Tuning a minibinder against an AsnC family regulator

The target is an AsnC family transcriptional regulator from Flammeovirga: MDITHAQLDTMDIQVLSHLKEDGRKSFTDISNEMNVSVGMIRNRYQKLVESKILHIVGWADPLKVGLEAYARLNLKVHPAEKINTVCDQLVKIPEVSFVAITSGNYNIEINMTCKNNKHLLDTVISKVHAIEGITDSNTTMYMDVRKWAAHAIEHADTVEK

The starting design is a 66-residue minibinder with three helices: HRKYSDEEIERYKRNIEQLDEVLREYRKEKRENGGIDKEKLEEFKEKFREKLDPEWAEAAVEALDN

Folding the sequences together gives this model.
């Protein structure tokens, strides 16, 4: 994992903003709106993708495709040396859509999207809690999602040139 | 979007809190005794049936058999 202060300039942020709005927006359209060459847009795009700053993916609303149970689990892991191993197992569970190591009274947070409550309970009991090292958990059901993860990038640090 | 009622929210809260509590007891038993024998497993299944709404209890009991 390469944690860098990315050397993004204002043009890089504008490219990211266009593609955040529409991931299929053509380089031609972006270049016309920015008054720069298509080649410059293509080069910036390639660097953003290769550095793993930009990801172009299809996203489907889980509720509209029939995944009606959505939950967060906060997990406590002991001893702390097991945290990475527990995370490695959690990321392999298909129903788990997010895994993060957290500060506070819990060590790991996961999100799960499942077909229904029966599927969720089966996954929690037979897959998540089967992992050795988890000593406590706190489960929260999402009743509705009003905003999906969409990071505002206008605030990113830039290198002025 | 779904309409929310206080009863629906409270039912989820109740079932989830009970699920987490029984699982905490289950993990403690397994840790302290090096496993769960068949008699103790049936006791935990019965705790799920007693504490959870029927649909939730059925799912939890089935998951313990895995």
């Amino acid at each position: 994992m390469d944690i860098t202060h990315a050397q993004l300039d204002t043009m890089d942020i504008q490219v990211l903003s266009h593609l955040k709005e529409d991931g299929r927006k053509s380089f031609t359209d972006i270049s016309n709106e920015m008054n720069v060459s298509v080649g410059m847009i293509r080069n910036r795009y390639q660097k953003l993708v290769e550095s793993k700053i930009l990801h172009i993916v299809g996203w489907a609303d889980p509720l509209k495709v029939g995944l009606e149970a959505y939950a967060r689990l906060n997990l406590k892991v002991h001893p702390a040396e097991k945290i990475n191993t527990v995370c490695d197992q959690l990321v392999k569970i298909p129903e788990v859509s997010f895994v993060a190591i957290t500060s506070g009274n819990y060590n790991i947070e996961i999100n799960m999207t499942c077909k229904n409550n029966k599927h969720l309970l089966d996954t929690v009991i037979s897959k998540v809690h089967a992992i050795e090292g988890i000593t406590d958990s706190n489960t929260t059901m999402y009743m509705d999602v009003r905003k999906w993860a969409a990071h505002a990038i206008e605030h990113a640090d830039t290198v002025e040139k | 979007h779904r309409k929310y009622s206080d009863e629906e929210i409270e039912r989820y809260k109740r079932n989830i809190e009970q699920l987490d509590e029984v699982l905490r007891e289950y993990r403690k038993e397994k840790r302290e005794n090096g496993g769960i024998d068949k008699e103790k497993l049936e006791e935990f299944k019965e705790k799920f049936r007693e504490k959870l709404d029927p649909e939730w209890a059925e799912a939890a009991v089935e998951a313990l058999d895995n």

The site on the target combines a helical stretch from N117 to H129, a strand from T135 to M141, and a loop carrying M143 and D144. Every structure and every effect on binding described here comes from computation, not experiment. Each mutant is made from the best design so far, called the template, and compared with it.

How does predicted affinity change with E8->Q and A63->L? These binder positions lie in helices 1 and 3. The starting design has no reliable placement on the target, so neither has contacts to report.

Result: Predicted affinity falls. The mutant cannot be placed reliably either, leaving no contacts to explain the drop.

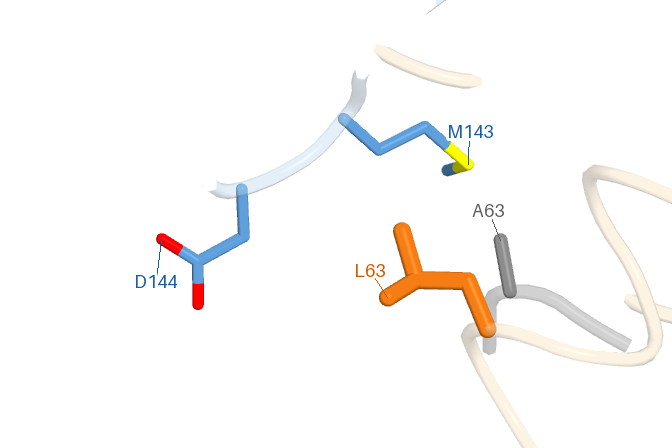
A63->L near target M143 and D144, with the old binder laid onto the new pose, the old side chain gray, the new one orange and target residues blue. Only one of the repeated predictions is pictured each time, with dashes for its possible hydrogen bonds; the discussion ignores those that don't recur across predictions.

Is predicted binding enhanced by H1->S and A59->M? H1 begins the binder's opening loop and A59 sits in helix 3, both without assignable partners.

Result: Yes, greatly, and this mutant becomes the template. The binder now adopts a well-defined pose, with M59 against target N117, K118 and L121, and S1 grazing target D144. The long, flexible methionine plausibly fills space that alanine cannot, though the two mutations are not tested separately.

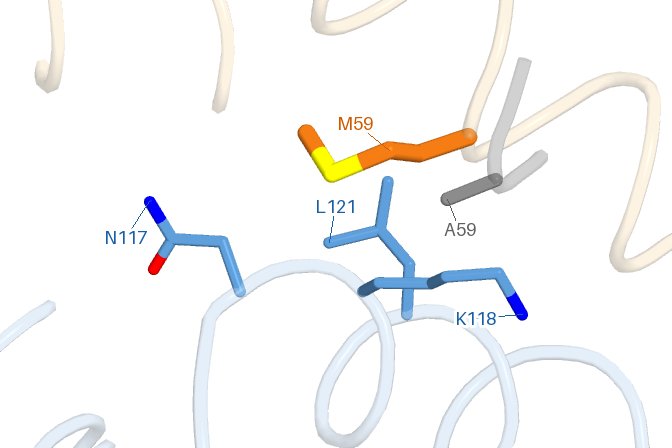
A59->M with target N117, K118 and L121.

Would D20->A with E62->S make a stronger or a weaker candidate? In helix 1, D20 rests against target N138 and T139 and hydrogen bonds to the side chain and backbone of T139. In helix 3, E62 forms a salt bridge with target K118.

Result: Much weaker, by prediction. The binder no longer has a dependable pose. Lost polar anchoring is a likely cause, but either mutation could be responsible.

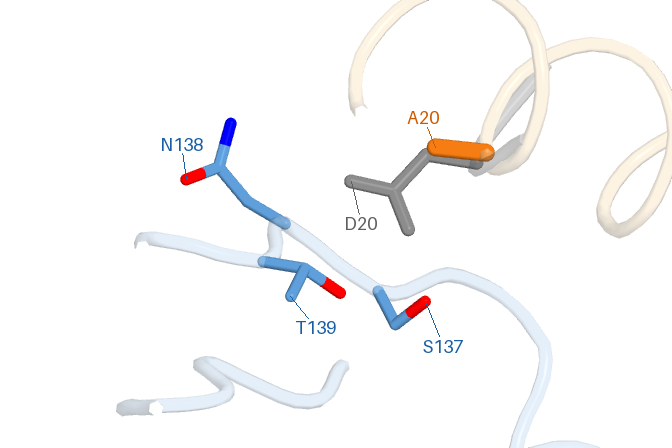
D20->A with target S137, N138 and T139, the mutant laid onto the earlier design's pose.

Do D20->E and R27->N impair predicted binding? D20 holds the target strand at T139. Farther along helix 1, R27 lies against target H129 and I134 and hydrogen bonds to the backbone of H129, I131 and I134.

Result: No, predicted binding is left intact, and the template stays. E20 keeps the bonds to target T139 and also reaches the N138 backbone. N27 bonds to target H129 and contacts T135, while binder K30 picks up the H129 backbone. These new interactions may offset the lost ones.

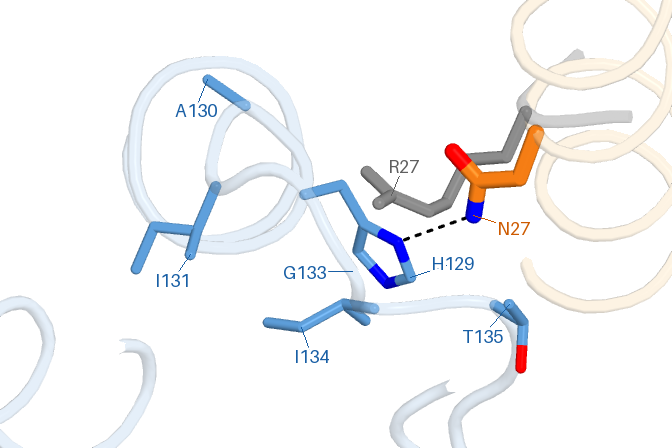
R27->N with target H129, A130, I131, G133, I134 and T135.

What happens to predicted affinity with R24->L? This helix 1 arginine lies against target D136 and forms a salt bridge with it.

Result: Predicted affinity falls sharply, and the pose becomes uncertain. Leucine offers the aspartate neither a charge nor a hydrogen bond, which suggests that this pairing helps hold the binder in place.

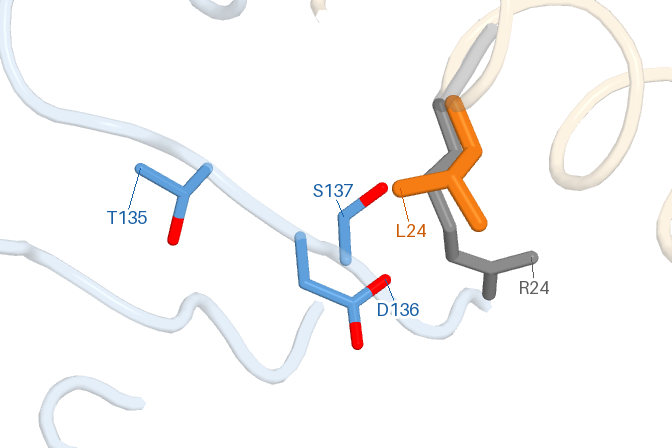
R24->L with target T135, D136 and S137.

Is modelled binding enhanced by R2->H and E62->D? R2, in the opening loop, just brushes target M143, while E62 pairs with target K118.

Result: No, it is essentially unaltered in the model. H2 has no lasting contact, the shorter D62 hardly reaches target K118, and binder M59 slips off target L121. The salt bridge at position 62 therefore looks dispensable, making D20->A the likelier cause of the earlier loss with E62->S.

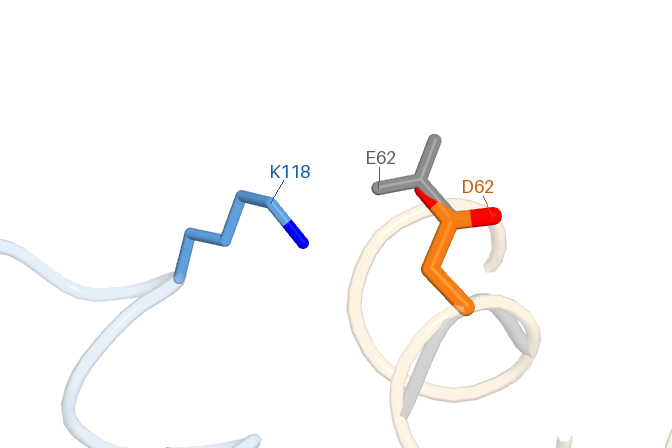
E62->D with target K118.

Would Y4->H with A63->L be expected to bind more strongly or more weakly? Y4, in the opening loop, leans on target M143, and A63 sits against target D122 and I125.

Result: Far more weakly, the prediction says, and no clear pose remains. Leucine may be too bulky where helix 3 meets the target helix, which fits the earlier decline involving A63->L. Histidine may also cover target M143 less well, and neither mutation is tested alone.

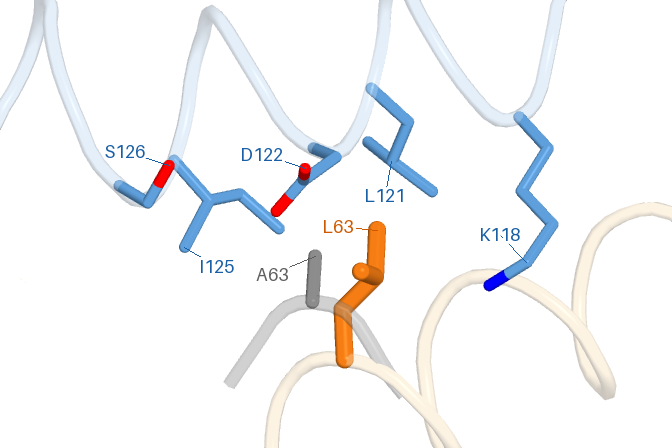
A63->L with target K118, L121, D122, I125 and S126.

Do I16->L and R24->K impair modelled binding? Both are in helix 1, where I16 contacts target T139 and M141, and R24 pairs with target D136.

Result: No, they improve predicted binding, and both enter the template. L16 adds contact with target T140, and K24 preserves the salt bridge. Binder Y4, L19 and D20 also gain packing against target D144, I125 and S137, respectively. The helix may be seating more snugly, although the credit cannot be divided. Set beside R24->L, this suggests that positive charge is what position 24 needs.

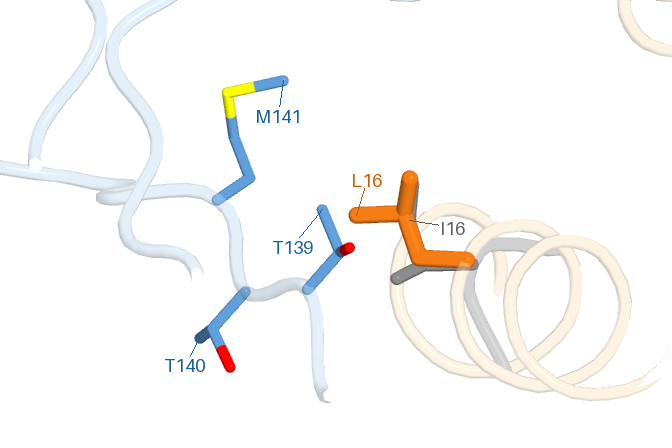
I16->L with target T139, T140 and M141.

How does predicted affinity respond to Y12->F and L19->W? In helix 1, Y12 hydrogen bonds to target N117 and nestles among N117, M141 and M143. L19 meets target L121 and I125.

Result: Predicted affinity drops steeply, and the binder cannot be placed with confidence. Phenylalanine lacks the hydroxyl for the hydrogen bond, and tryptophan may overfill the space that leucine occupies. Either or both could explain the loss.

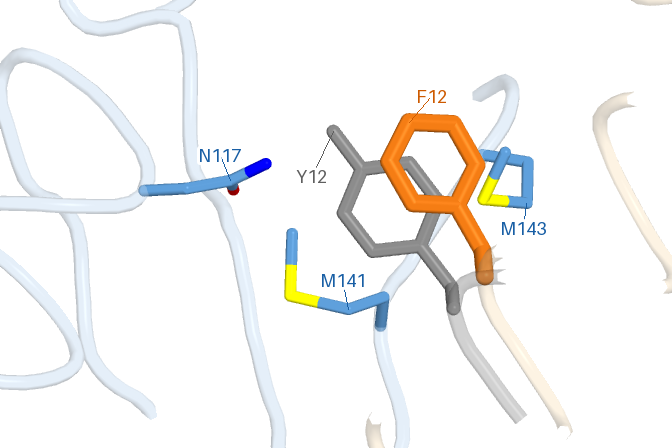
Y12->F with target N117, M141 and M143.

Is predicted binding enhanced by R2->E and L23->F? In the current template, R2 hydrogen bonds to the backbone of target E68, and L23 in helix 1 rests on target I125 and H129.

Result: No, it is predicted to be greatly diminished. E2 loses hold of the target, while F23 keeps leucine's partners. Binder Y4 leaves target D144, and binder R27 trades its backbone bonds at target H129 and I131 for a bond to the H129 side chain and contact with D136. A negative charge may be unwelcome near acidic target E68 and D144, and the larger ring may nudge helix 1.

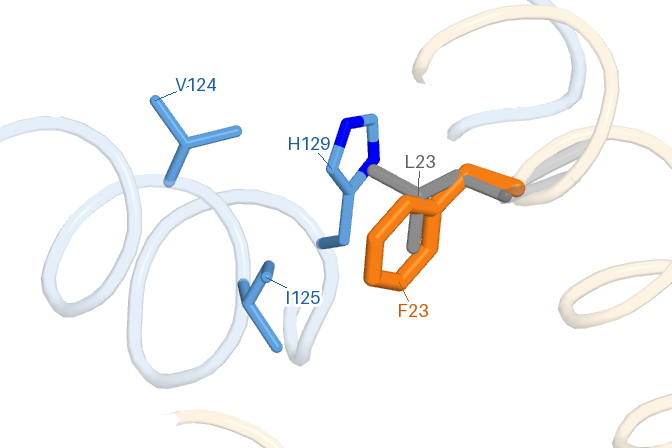
L23->F with target V124, I125 and H129.

Would Y12->N make a stronger or a weaker candidate? It puts a small polar residue in place of the tyrosine that bonds to target N117 and covers M141 and M143.

Result: Weaker, according to the prediction. N12 only skims the two methionines and loses the hydrogen bond. Polarity alone seems insufficient without the reach and surface of the ring.

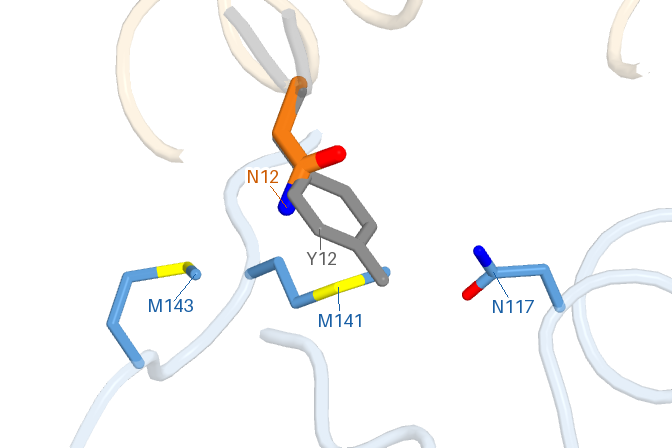
Y12->N with target N117, M141 and M143.

Do E8->V and R31->K impair predicted binding? These residues lie toward opposite ends of helix 1, in glancing contact with target M143 and T135, respectively.

Result: No, predicted binding is preserved, and the template stays. V8 still grazes target M143, and K31 has no regular partner. Binder R27 swaps its backbone bonds at target H129 and I131 for the H129 side chain and T135 backbone. Both mutated positions appear peripheral.

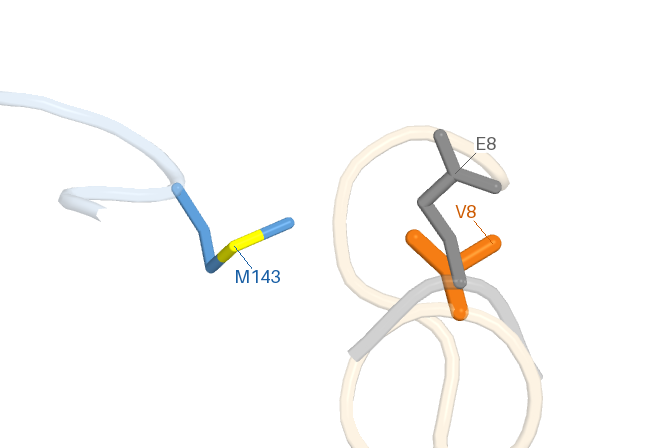
E8->V with target M143.

What does F48->M do to predicted affinity? F48 belongs to helix 2 and makes only faint contact with target I125.

Result: Predicted affinity holds steady, and the mutation is not kept. M48 does not consistently reach the target, binder L16 loses target M141, and binder R27 rearranges as in the previous mutant. These particular contacts apparently matter little or are readily replaced.

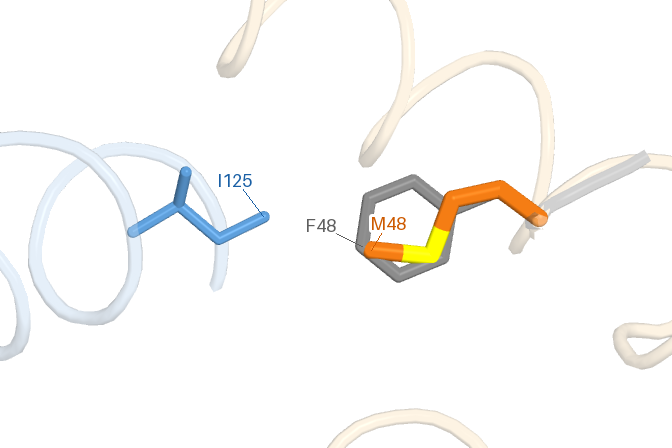
F48->M with target I125.

Is computed binding enhanced by Y4->F? The mutation removes just the hydroxyl from the loop tyrosine that lies against target M143 and D144.

Result: No, computed binding is diminished. F4 touches the same residues, so the contacts do not explain the decline. The hydroxyl may simply suit the partly polar surroundings of target D144.

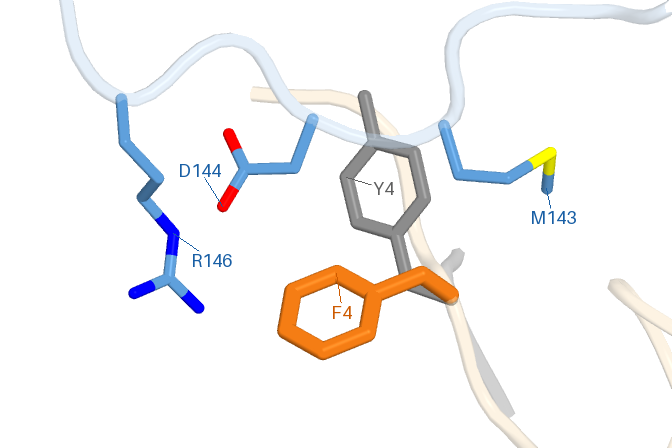
Y4->F with target M143, D144 and R146.

Does R27->A impair predicted binding? In the template, this arginine lies against target H129 and I134 and hydrogen bonds to the backbone of H129, I131 and I134.

Result: No, predicted binding improves, and this mutant becomes the template. A27 tucks against target T135 and binder K30 takes over the H129 backbone, although binder L16 loses target M141. A small side chain may let the helix settle without the cost of immobilizing an arginine. R27->N gives similar contacts with no predicted gain, but it is larger and comes with D20->E on an earlier template.

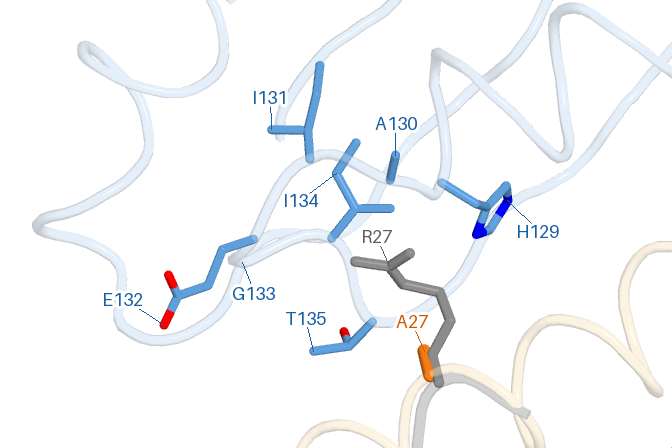
R27->A with target H129, A130, I131, E132, G133, I134 and T135.

How does predicted affinity change with L23->F alone? The template's leucine sits against target I125 and H129.

Result: Predicted affinity falls. F23 keeps both neighbors, but binder K30 loses its bond to the target H129 backbone. Both mutants carrying F23 lose hydrogen bonding to that backbone, suggesting that the ring crowds this part of the interface.

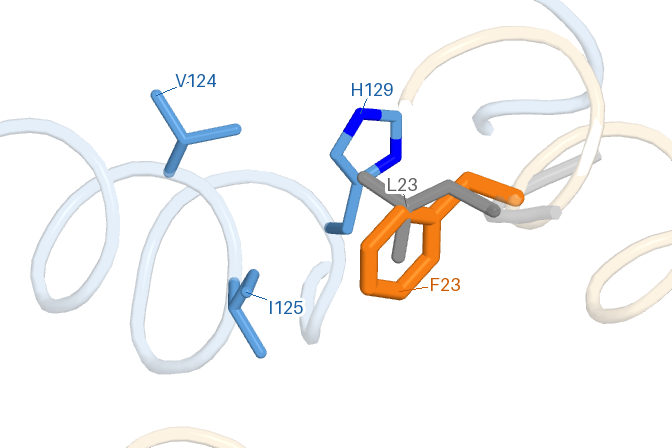
L23->F beside target V124, I125 and H129.

Is predicted binding enhanced by K40->A? This helix 2 lysine has no persistent contact with the target.

Result: No, the prediction is essentially unaltered, and the template stays. A40 makes no lasting contact either, so the position is probably too remote to matter.

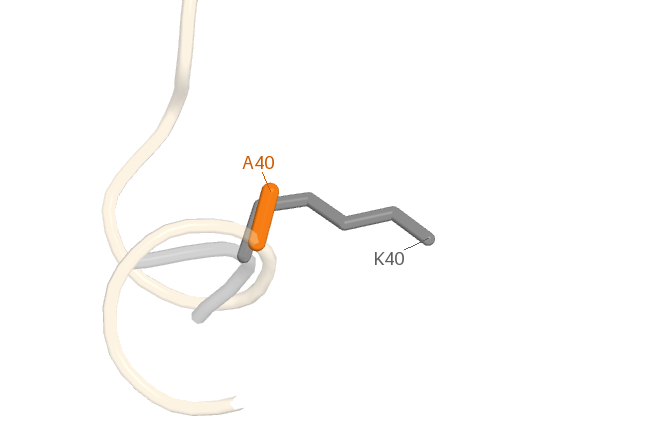
K40->A, with no target residue near enough to be drawn.

The best design overall carries H1->S, I16->L, R24->K, R27->A and A59->M. It has a confidently modelled interface and is predicted to bind far better than the start. Its sequence is: SRKYSDEEIERYKRNLEQLDEVLKEYAKEKRENGGIDKEKLEEFKEKFREKLDPEWAEMAVEALDN

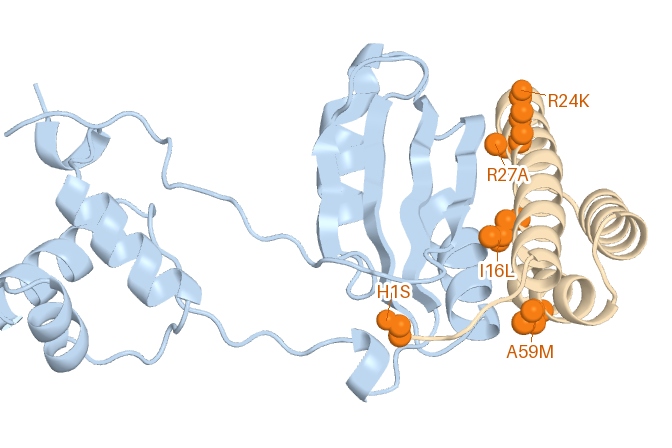
The whole final complex, with the target pale blue, the binder pale orange and the side chains that differ from the start as orange spheres.

So what does this target want from a binder? Along the target strand, the predictions favor matched polar groups on helix 1: an acidic residue at position 20 to hydrogen bond with target T139, and a positive one at 24 to pair with target D136. Leucine at 16 fits alongside them. Alanine is preferred to arginine at 27, with binder K30 reaching the target H129 backbone.

Against the target helix, the predictions favor nonpolar side chains of fitting size: methionine at binder position 59 over target N117, K118 and L121, and leucines at 19 and 23 plus alanine at 63 around target I125. Binder F48, W56 and L64 complete this face in the final model, though the last two are untested. Around target M143, tyrosines at binder positions 4 and 12 fare best.

The predictions argue against stripping the charge from position 24, shrinking Y12, removing the hydroxyl from Y4 or putting phenylalanine at 23. Paired mutations also caution, less directly, against alanine at 20, extra bulk at 19 or 63, and a negative charge at 2. Binder positions 8, 31, 40, 48 and 62 each accept a substitution with little predicted effect, so they look like the places with the most freedom.